# Nanobody design against a DUF930 domain-containing protein from Hyphomicrobiales

Target sequence: MRRLACALALLLSSAPCSAADAGLAASLRRLEPETRFHQLCDIETMRRIQEEGGPLKPDRMVMDAIRPATATGDTLSGSGAAIRSGGKWYRLAFSCRATGDRMRVLALTYRVGAAIPQKDWESYGLWR

Starting nanobody (both chains are numbered sequentially): EVQLVESGGGLVQAGGSLRLSCVASGITLDNYLMAWYRQPPGNERDWVATILDTDLFYADSVKGRFTVSRDNAKNTLYLQMNSLEPEDTATYYCWDNESRIWGQGTLVTVSS

Modelled complex:
């Protein structure tokens, strides 16, 4: 006869949220849904760039630096975003699809492009 | 439709050189972030080198030995590998963050 504790341990191995994920979820729930969507997609984009294991360690993202971002249904996308890493801002294009409650990213693509010349930062709402 | 096709791997003696190529189609390499990764046998995939606009980045283990470059006219990314060591034995992949597609890779085997 299998013990309930052994069965629960096997079931729990399928990855509940971490403590960091639970804290993020609590913070997102406090936001109005449109703001939550934007912040979810910013956070996830920066996290995935860092998870690439390469040289970029983004600490800020601006979705509408060069051009506005657009929300259509469950997809938020932009061709004129920017990310900051290592004291530079880089062009970014992204497409982020989320669940209806704006709590989880279902699909995300992004492409990092050229550094934005510092002379253009102020006009794009970017900073040092 | 985005395809990245790596080539140029093979068997080489320690101290030797190889040049890897990655031909892209369905995207333009131009100013965008492109990278080389490698997966040693039985291990996780490790970052090797990145080219982003004019900026070049290298993992510490390959600095001074490897050079990443691209030829926009041929839509091709290169990795020049010099002073190869047995620890460089791996399957090498080119990568871009938009496509998320890993090709079949190209195997580099460095014999002592």
């Amino acid at each position: 006869m299998r013990r309930l504790a052994c069965a629960l341990a096997l079931l729990l191995s399928s990855a509940p949220c971490s403590a960091a994920d639970a804290g993020l979820a609590a913070s997102l729930r406090r936001l109005e849904p449109e703001t939550r969507f934007h912040q979810l997609c910013d956070i996830e984009t920066m996290r995935r760039i860092q998870e690439e294991g390469g040289p970029l360690k983004p600490d800020r993202m601006v979705m509408d630096a060069i051009r506005p971002a657009t929300a259509t249904g469950d997809t938020l996308s932009g061709s004129g975003a920017a990310i900051r890493s290592g004291g530079k801002w880089y062009r970014l294009a992204f497409s982020c699809r989320a669940t209806g409650d704006r709590m989880r990213v279902l699909a995300l693509t992004y492409r990092v492009g050229a550094a934005i010349p510092q002379k253009d930062w102020e006009s794009y709402g970017l900073w040092r | 439709e985005v395809q990245l096709v790596e080539s140029g791997g093979g068997l080489v003696q320690a101290g030797g050189s190889l040049r890897l190529s990655c031909v892209a189609s369905g995207i333009t390499l131009d100013n965008y972030l492109m990278a080389w990764y490698r997966q040693p046998p039985g291990n996780e995939r490790d970052w090797v080198a990145t080219i982003l606009d004019t900026d070049l980045f290298y993992a510490d283990s390959v600095k001074g030995r490897f050079t990443v470059s691209r030829d926009n006219a041929k839509n091709t990314l290169y990795l020049q590998m010099n002073s190869l060591e047995p620890e460089d034995t791996a399957t090498y992949y080119c990568w871009d963050n938009e496509s998320r597609i890993w090709g079949q890779g190209t195997l580099v085997t460095v014999s002592s």

All structures and binding outcomes here are computed predictions, not measurements.

## 1. F57→Q + E98→T

The binder's F57, in CDR2, rests on target P55. Its E98, in CDR3, forms a salt bridge with target R111 and a backbone hydrogen bond with target Y110. Introduce F57→Q + E98→T and what you get is a large decline in predicted binding.

The variant cannot be placed reliably on the target. It gives up both an aromatic ring and a charge pair, and this round cannot separate their effects. The starting design remains the running best.

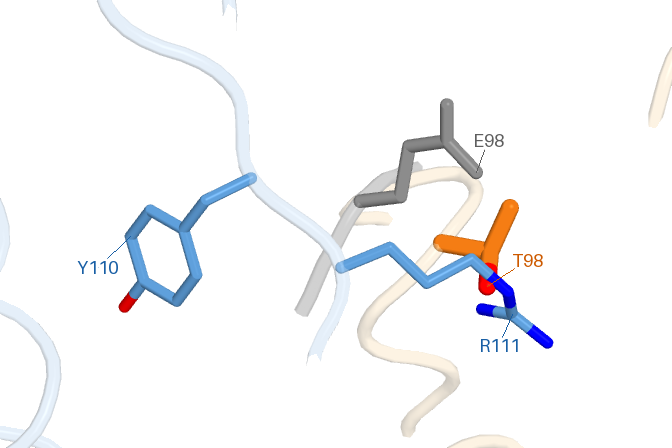
E98→T near target Y110 and R111, overlaid on the earlier design's pose, with the old side chain gray, the new one orange and target residues blue. The close-ups each come from a single predicted structure, whose polar contacts are dashed; the discussion ignores those that don't recur across predictions.

## 2. L52→Q

The binder's L52, in CDR2, nestles against target L56, Y90, V112 and G113. Think of L52→Q as a major downgrade to predicted binding.

No dependable binding mode emerges. Glutamine probably brings a polar amide into a mostly hydrophobic patch that offers it few hydrogen-bond partners. Leucine stays.

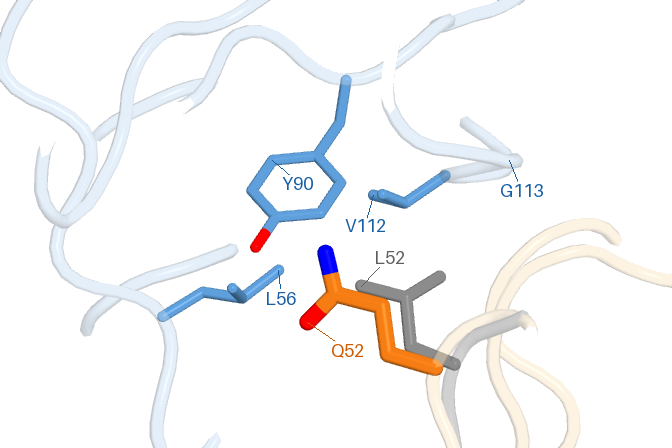
L52→Q beside target L56, Y90, V112 and G113, overlaid on the earlier design's pose.

## 3. N31→E

A change is made to the binder: N31→E, at a CDR1 residue that only grazes target G113 and A114. The predicted outcome for binding is an improvement.

Glutamate grazes the same residues just as lightly, so its contacts do not explain the gain. E31 is carried forward in the new running best.

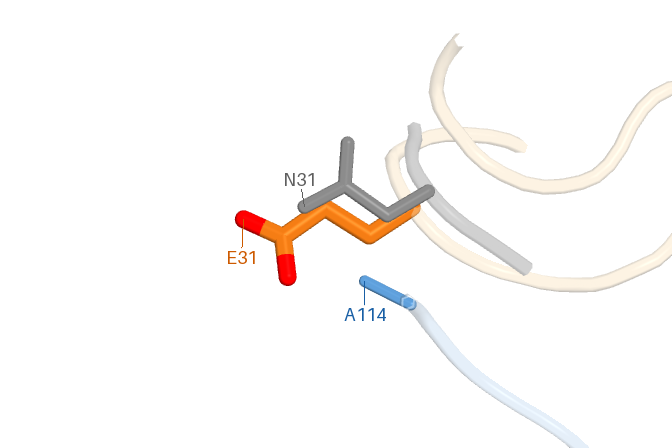
N31→E next to target A114.

## 4. L52→T

In the running best, the binder's L52 touches target Y90, V112 and G113. Introduce L52→T and what you get is a steep decline in predicted binding.

The complex has no well-defined arrangement. Threonine is shorter than leucine and carries a hydroxyl, so it likely covers too little of the patch while adding unwelcome polarity. The swap is dropped.

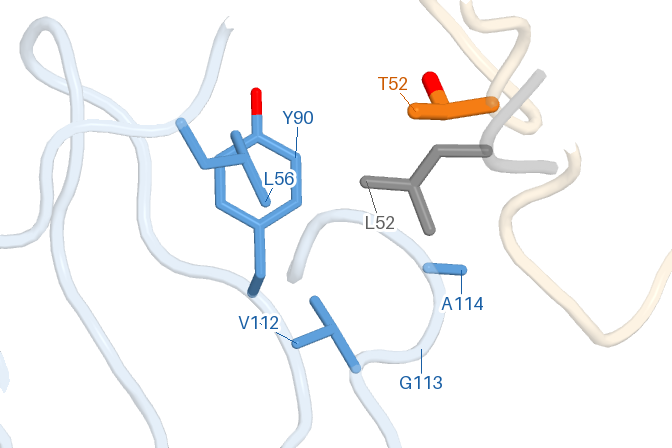
L52→T among target L56, Y90, V112, G113 and A114.

## 5. L52→H

Histidine replaces the binder leucine that lies against target Y90, V112 and G113. Think of L52→H as a severe downgrade to modelled binding.

Where the nanobody would sit becomes uncertain. A flat, polar imidazole may match this surface poorly in both shape and chemistry. The running best is unchanged.

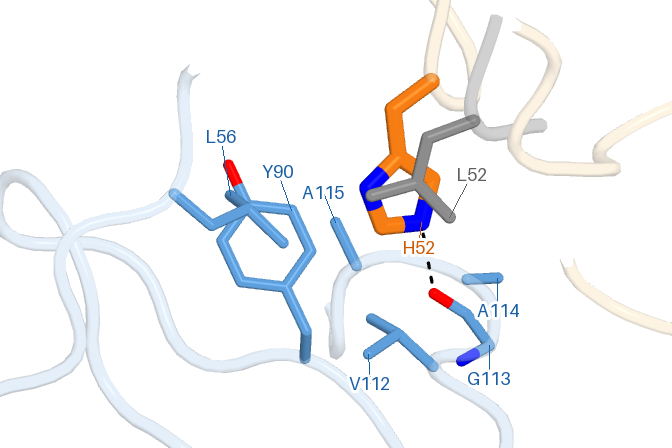
L52→H with target L56, Y90 and V112 through A115.

## 6. L52→F

A change is made to the binder: L52→F, again at the contact with target Y90, V112 and G113. The predicted outcome for binding is a large decline.

The variant finds no convincing placement. Phenylalanine is nonpolar, so hydrophobicity alone appears insufficient, and its rigid ring may be too bulky for the space. Leucine is retained.

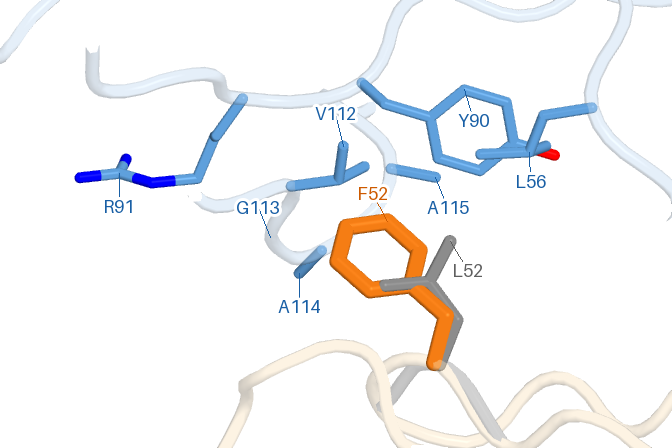
L52→F with target L56, Y90, R91 and V112 through A115, overlaid on the earlier design's pose.

## 7. Y32→I + R100→F

The binder's Y32, in CDR1, lies against target R111 and G113, while its R100, in CDR3, hydrogen-bonds to target Y110. Introduce Y32→I + R100→F and what you get is a sharp decline in predicted binding.

I32 only brushes R111, and F100 leans on Y110 without a hydrogen bond. Binder L33 loses its contact with target L56 and its backbone hydrogen bond to target V112, and binder D96 loses its salt bridge to R111. Binder N97 gains a hydrogen bond to the V112 backbone. The hold on this target strand seems to loosen overall, though neither swap can be blamed individually. Both are discarded.

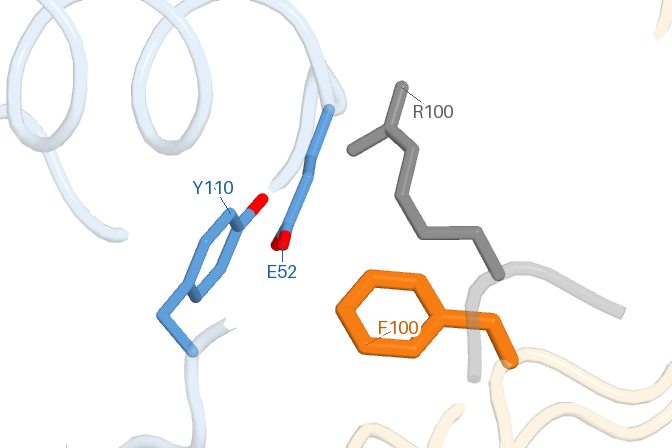
R100→F near target E52 and Y110.

## 8. F57→V

Valine takes the place of the binder's aromatic ring on target P55. Think of F57→V as a major downgrade to expected binding.

No reliable complex is predicted. Aromatic faces stack well against proline rings, and valine is probably too short to replace that contact on the target's loop. F57 stays.

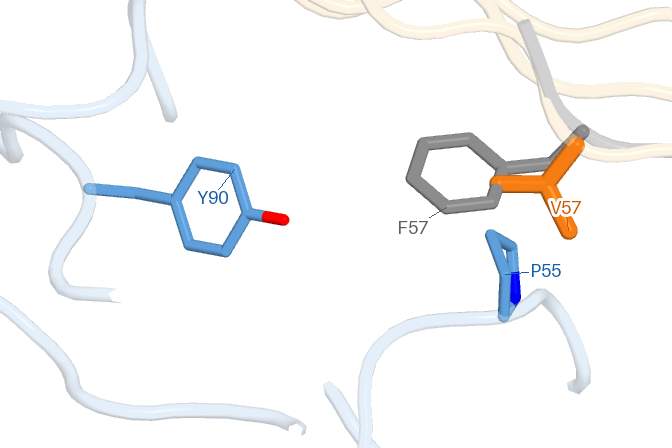
F57→V near target P55 and Y90, overlaid on the earlier design's pose.

## 9. D53→E + D96→T

A change is made to the binder: D53→E + D96→T. D53, in CDR2, touches target A114, and D96, in CDR3, forms a salt bridge with target R111. The predicted outcome for binding is a large decline.

The nanobody's position is left unresolved. Threonine cannot keep the charge pair, and the longer glutamate may fit poorly beside A114. Either or both could be responsible, and both aspartates remain.

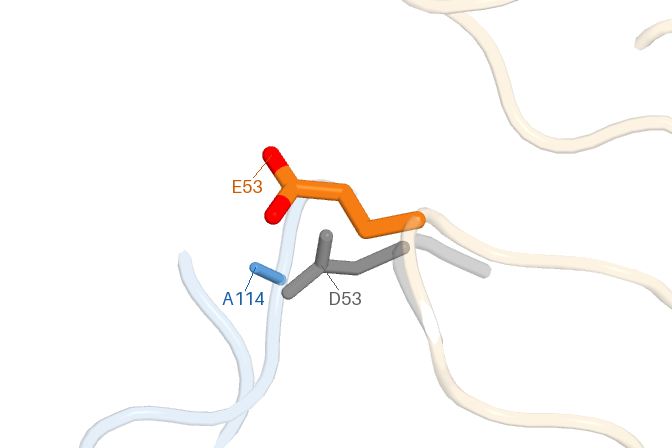
D53→E beside target A114.

## 10. T50→W

The binder's T50, in CDR2, contacts target P55, as do binder W47 and F57. Introduce T50→W and what you get is a steep decline in modelled binding.

There is no trustworthy placement for this variant. Although aromatic rings often suit proline, P55 already has such neighbors, and a further indole likely crowds the loop. The compact threonine is kept.

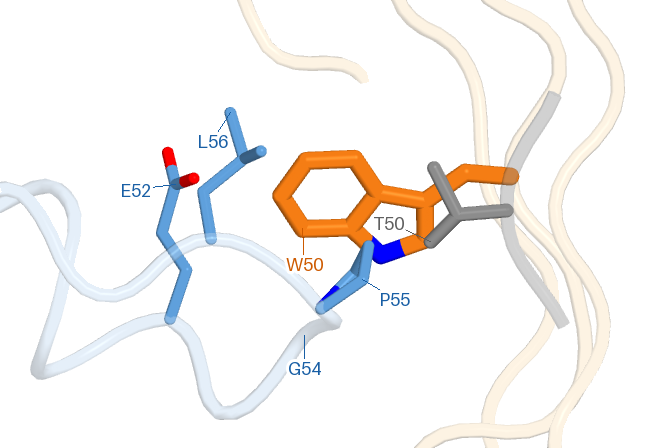
T50→W near target E52, G54, P55 and L56.

## 11. N97→L

The binder's N97, in CDR3, sits against target Y110 in the running best. Think of N97→L as a severe downgrade to predicted binding.

The variant does not settle into a defined complex. Leucine is similar in size, but its side chain cannot hydrogen-bond. In the starting design the asparagine bonds to target E52, which suggests that this spot favors a polar group. The swap is not kept.

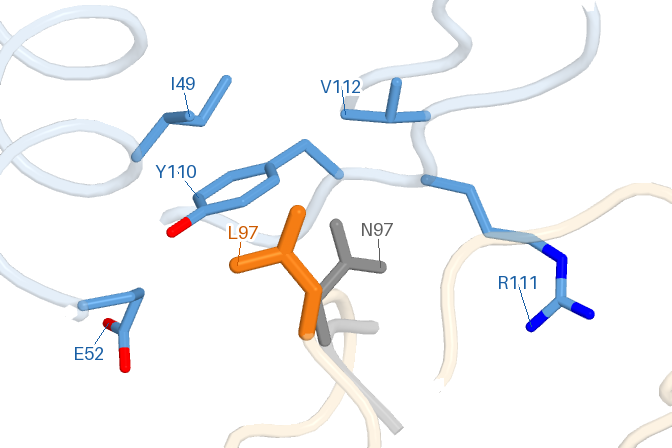
N97→L among target I49, E52, Y110, R111 and V112.

## 12. L33→D

A change is made to the binder: L33→D. This CDR1 leucine touches target L56 and V112, and its backbone hydrogen-bonds to that of V112. The predicted outcome for binding is a large decline.

No clear binding mode survives. Aspartate could in principle keep the backbone bond, so the likelier problem is burying a charge against nonpolar side chains. L33 stays.

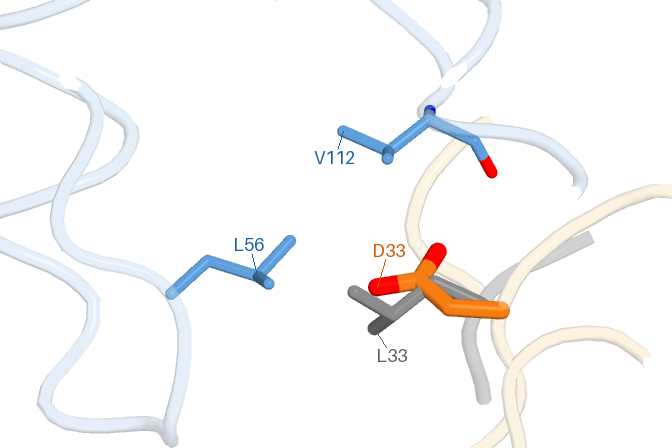
L33→D beside target L56 and V112.

## 13. F57→M

The binder's F57 covers target P55. Introduce F57→M and what you get is a decline in predicted binding.

Methionine still reaches P55, and binder Y32 gains contact with target V112. However, binder W47 loses target G53, binder N97 loses target Y110, and the salt bridge from binder D96 to target R111 disappears. The penalty is milder than with valine, which suggests that a long nonpolar chain partly substitutes for the ring but seats the loop less well. F57 is retained.

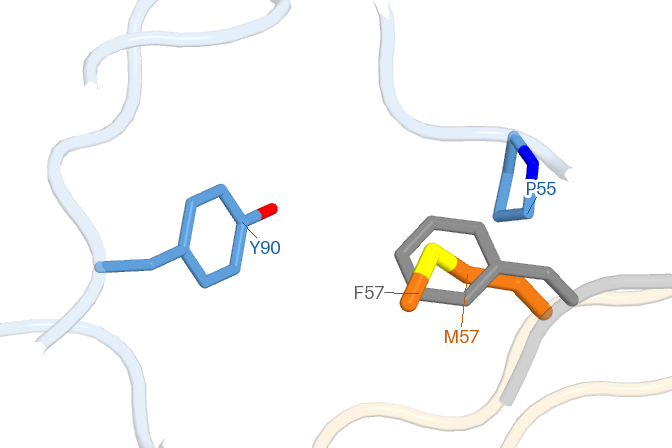
F57→M near target P55 and Y90.

## 14. L52→W

Tryptophan goes where the binder's leucine meets target Y90, V112 and G113. Think of L52→W as a major downgrade to modelled binding.

The resulting arrangement is too uncertain to interpret. Together with histidine and phenylalanine, this points to a site with little room for rings. The running best stands.

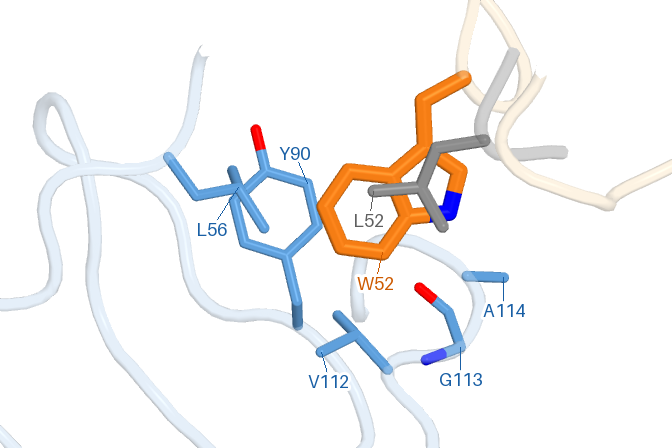
L52→W among target L56, Y90, V112, G113 and A114.

## 15. L33→V + E98→L

A change is made to the binder: L33→V + E98→L. L33 contacts target L56 and V112, with a backbone hydrogen bond to the latter, and E98 forms a salt bridge with target R111. The predicted outcome for binding is a sharp decline.

V33 still touches V112 but loses L56 and the backbone bond. L98 lies against R111 with no charge to pair. Binder D96 also loses its bridge to R111 and binder N97 leaves target Y110, while binder R100 gains a salt bridge to target E52. A weaker grip along the strand is a plausible cause, but the share of each swap is unknown. Neither is carried forward.

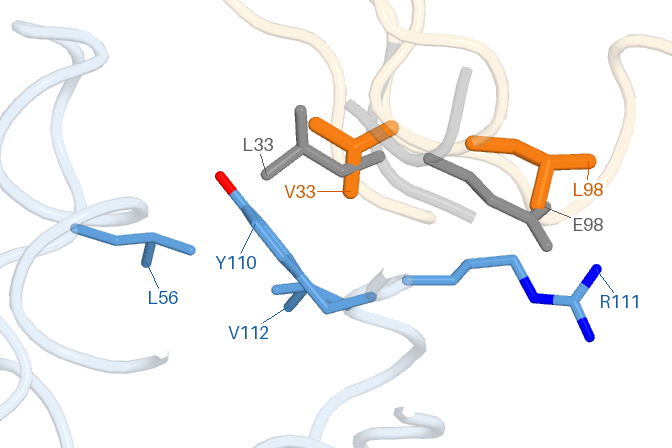
L33→V + E98→L with target L56, Y110, R111 and V112.

## 16. L52→I

The binder's L52, against target Y90, V112 and G113, is exchanged for its isomer. Introduce L52→I and what you get is a large improvement in predicted binding.

Isoleucine keeps those contacts and also reaches target L56, which binder L33 no longer touches. Binder E31 now rests on target A114, and binder N97 on target E52. Isoleucine preserves leucine's size and nonpolar character but branches closer to the backbone, which probably fits the patch more snugly. Threonine also branches there, so branching alone seems insufficient. This becomes the running best, with E31 and I52.

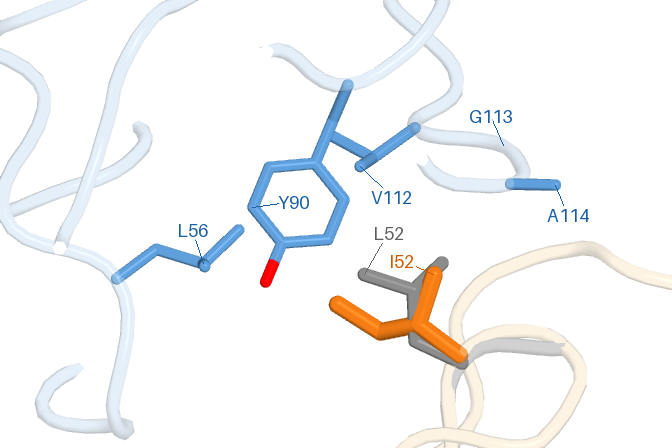
L52→I among target L56, Y90, V112, G113 and A114.

## 17. E98→G

The binder's E98 lies along target Y110 and R111 and forms a salt bridge with R111. Think of E98→G as a roughly neutral edit for predicted binding.

Glycine makes only faint contact with either residue, and the bridge is gone. That charge pair appears dispensable in this design, perhaps because binder D96 can also pair with R111. This cautions against blaming rounds 1 and 15 on the lost E98 charge alone. With no clear gain, E98 stays.

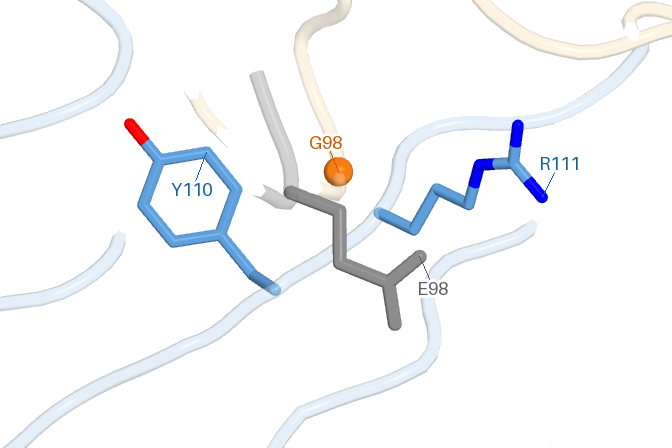
E98→G beside target Y110 and R111.

## 18. N97→Q + R100→N

A change is made to the binder: N97→Q + R100→N. N97 touches target E52 and Y110 and hydrogen-bonds to E52, while R100 hydrogen-bonds to Y110. The predicted outcome for binding is an improvement.

Q97 keeps the asparagine's interactions, adds contact with target V112 and hydrogen-bonds to its backbone. N100 has no lasting contact with the target. The longer amide plausibly links the target's helix and strand more effectively, but the swaps arrive together, so neither can take sole credit. Both are carried forward.

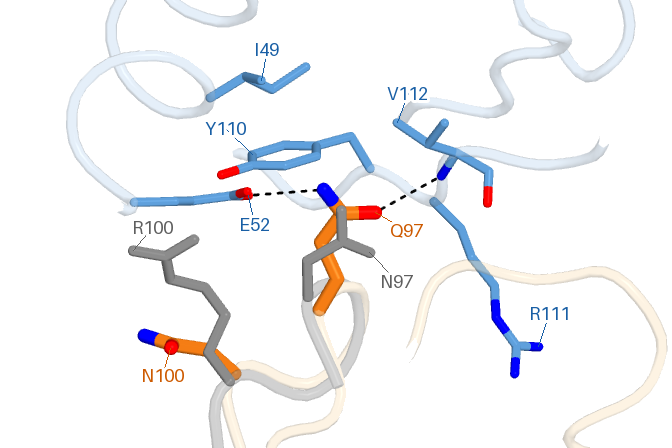
N97→Q + R100→N with target I49, E52, Y110, R111 and V112.

## The final design

The best design overall carries N31→E + L52→I + N97→Q + R100→N. It is predicted to bind far better than the starting nanobody, with a confidently modelled interface.

Final sequence: EVQLVESGGGLVQAGGSLRLSCVASGITLDEYLMAWYRQPPGNERDWVATIIDTDLFYADSVKGRFTVSRDNAKNTLYLQMNSLEPEDTATYYCWDQESNIWGQGTLVTVSS

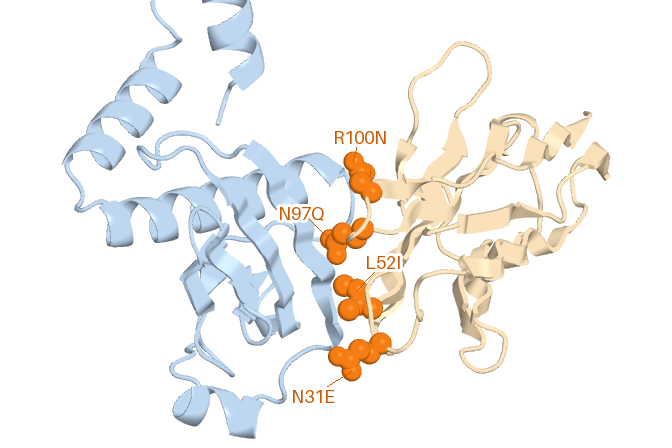
The whole final complex, with the target pale blue, the binder pale orange and side chains that differ from the start as orange spheres.

## What this target wants from a binder

The predictions favor a medium-sized aliphatic side chain on the patch formed by target L56, Y90, V112 and G113. At binder position 52, isoleucine does best and leucine comes next, while polar residues and rings fare far worse.

Along the target strand from Y110 to A114, they favor keeping binder L33, with its nonpolar contact and backbone bond to V112, and avoiding aspartate there. Binder Y32, D53 and D96 are also worth keeping, though each is changed only alongside another swap. Glutamate is preferred to asparagine at binder position 31, for unclear reasons.

On the target loop around P55, the predictions favor aromatic F57 and compact T50 on the binder. Valine or methionine at 57 and tryptophan at 50 are best avoided. Between target E52 and V112, they favor a hydrogen-bonding amide over leucine at binder position 97, with glutamine in the best design.

Binder W47 on the P55 loop, Y37 and W95 at target E52, and D55 paired with target K88 complete the modelled interface but are untested. The E98 salt bridge to target R111 and a direct contact from binder position 100 both appear optional.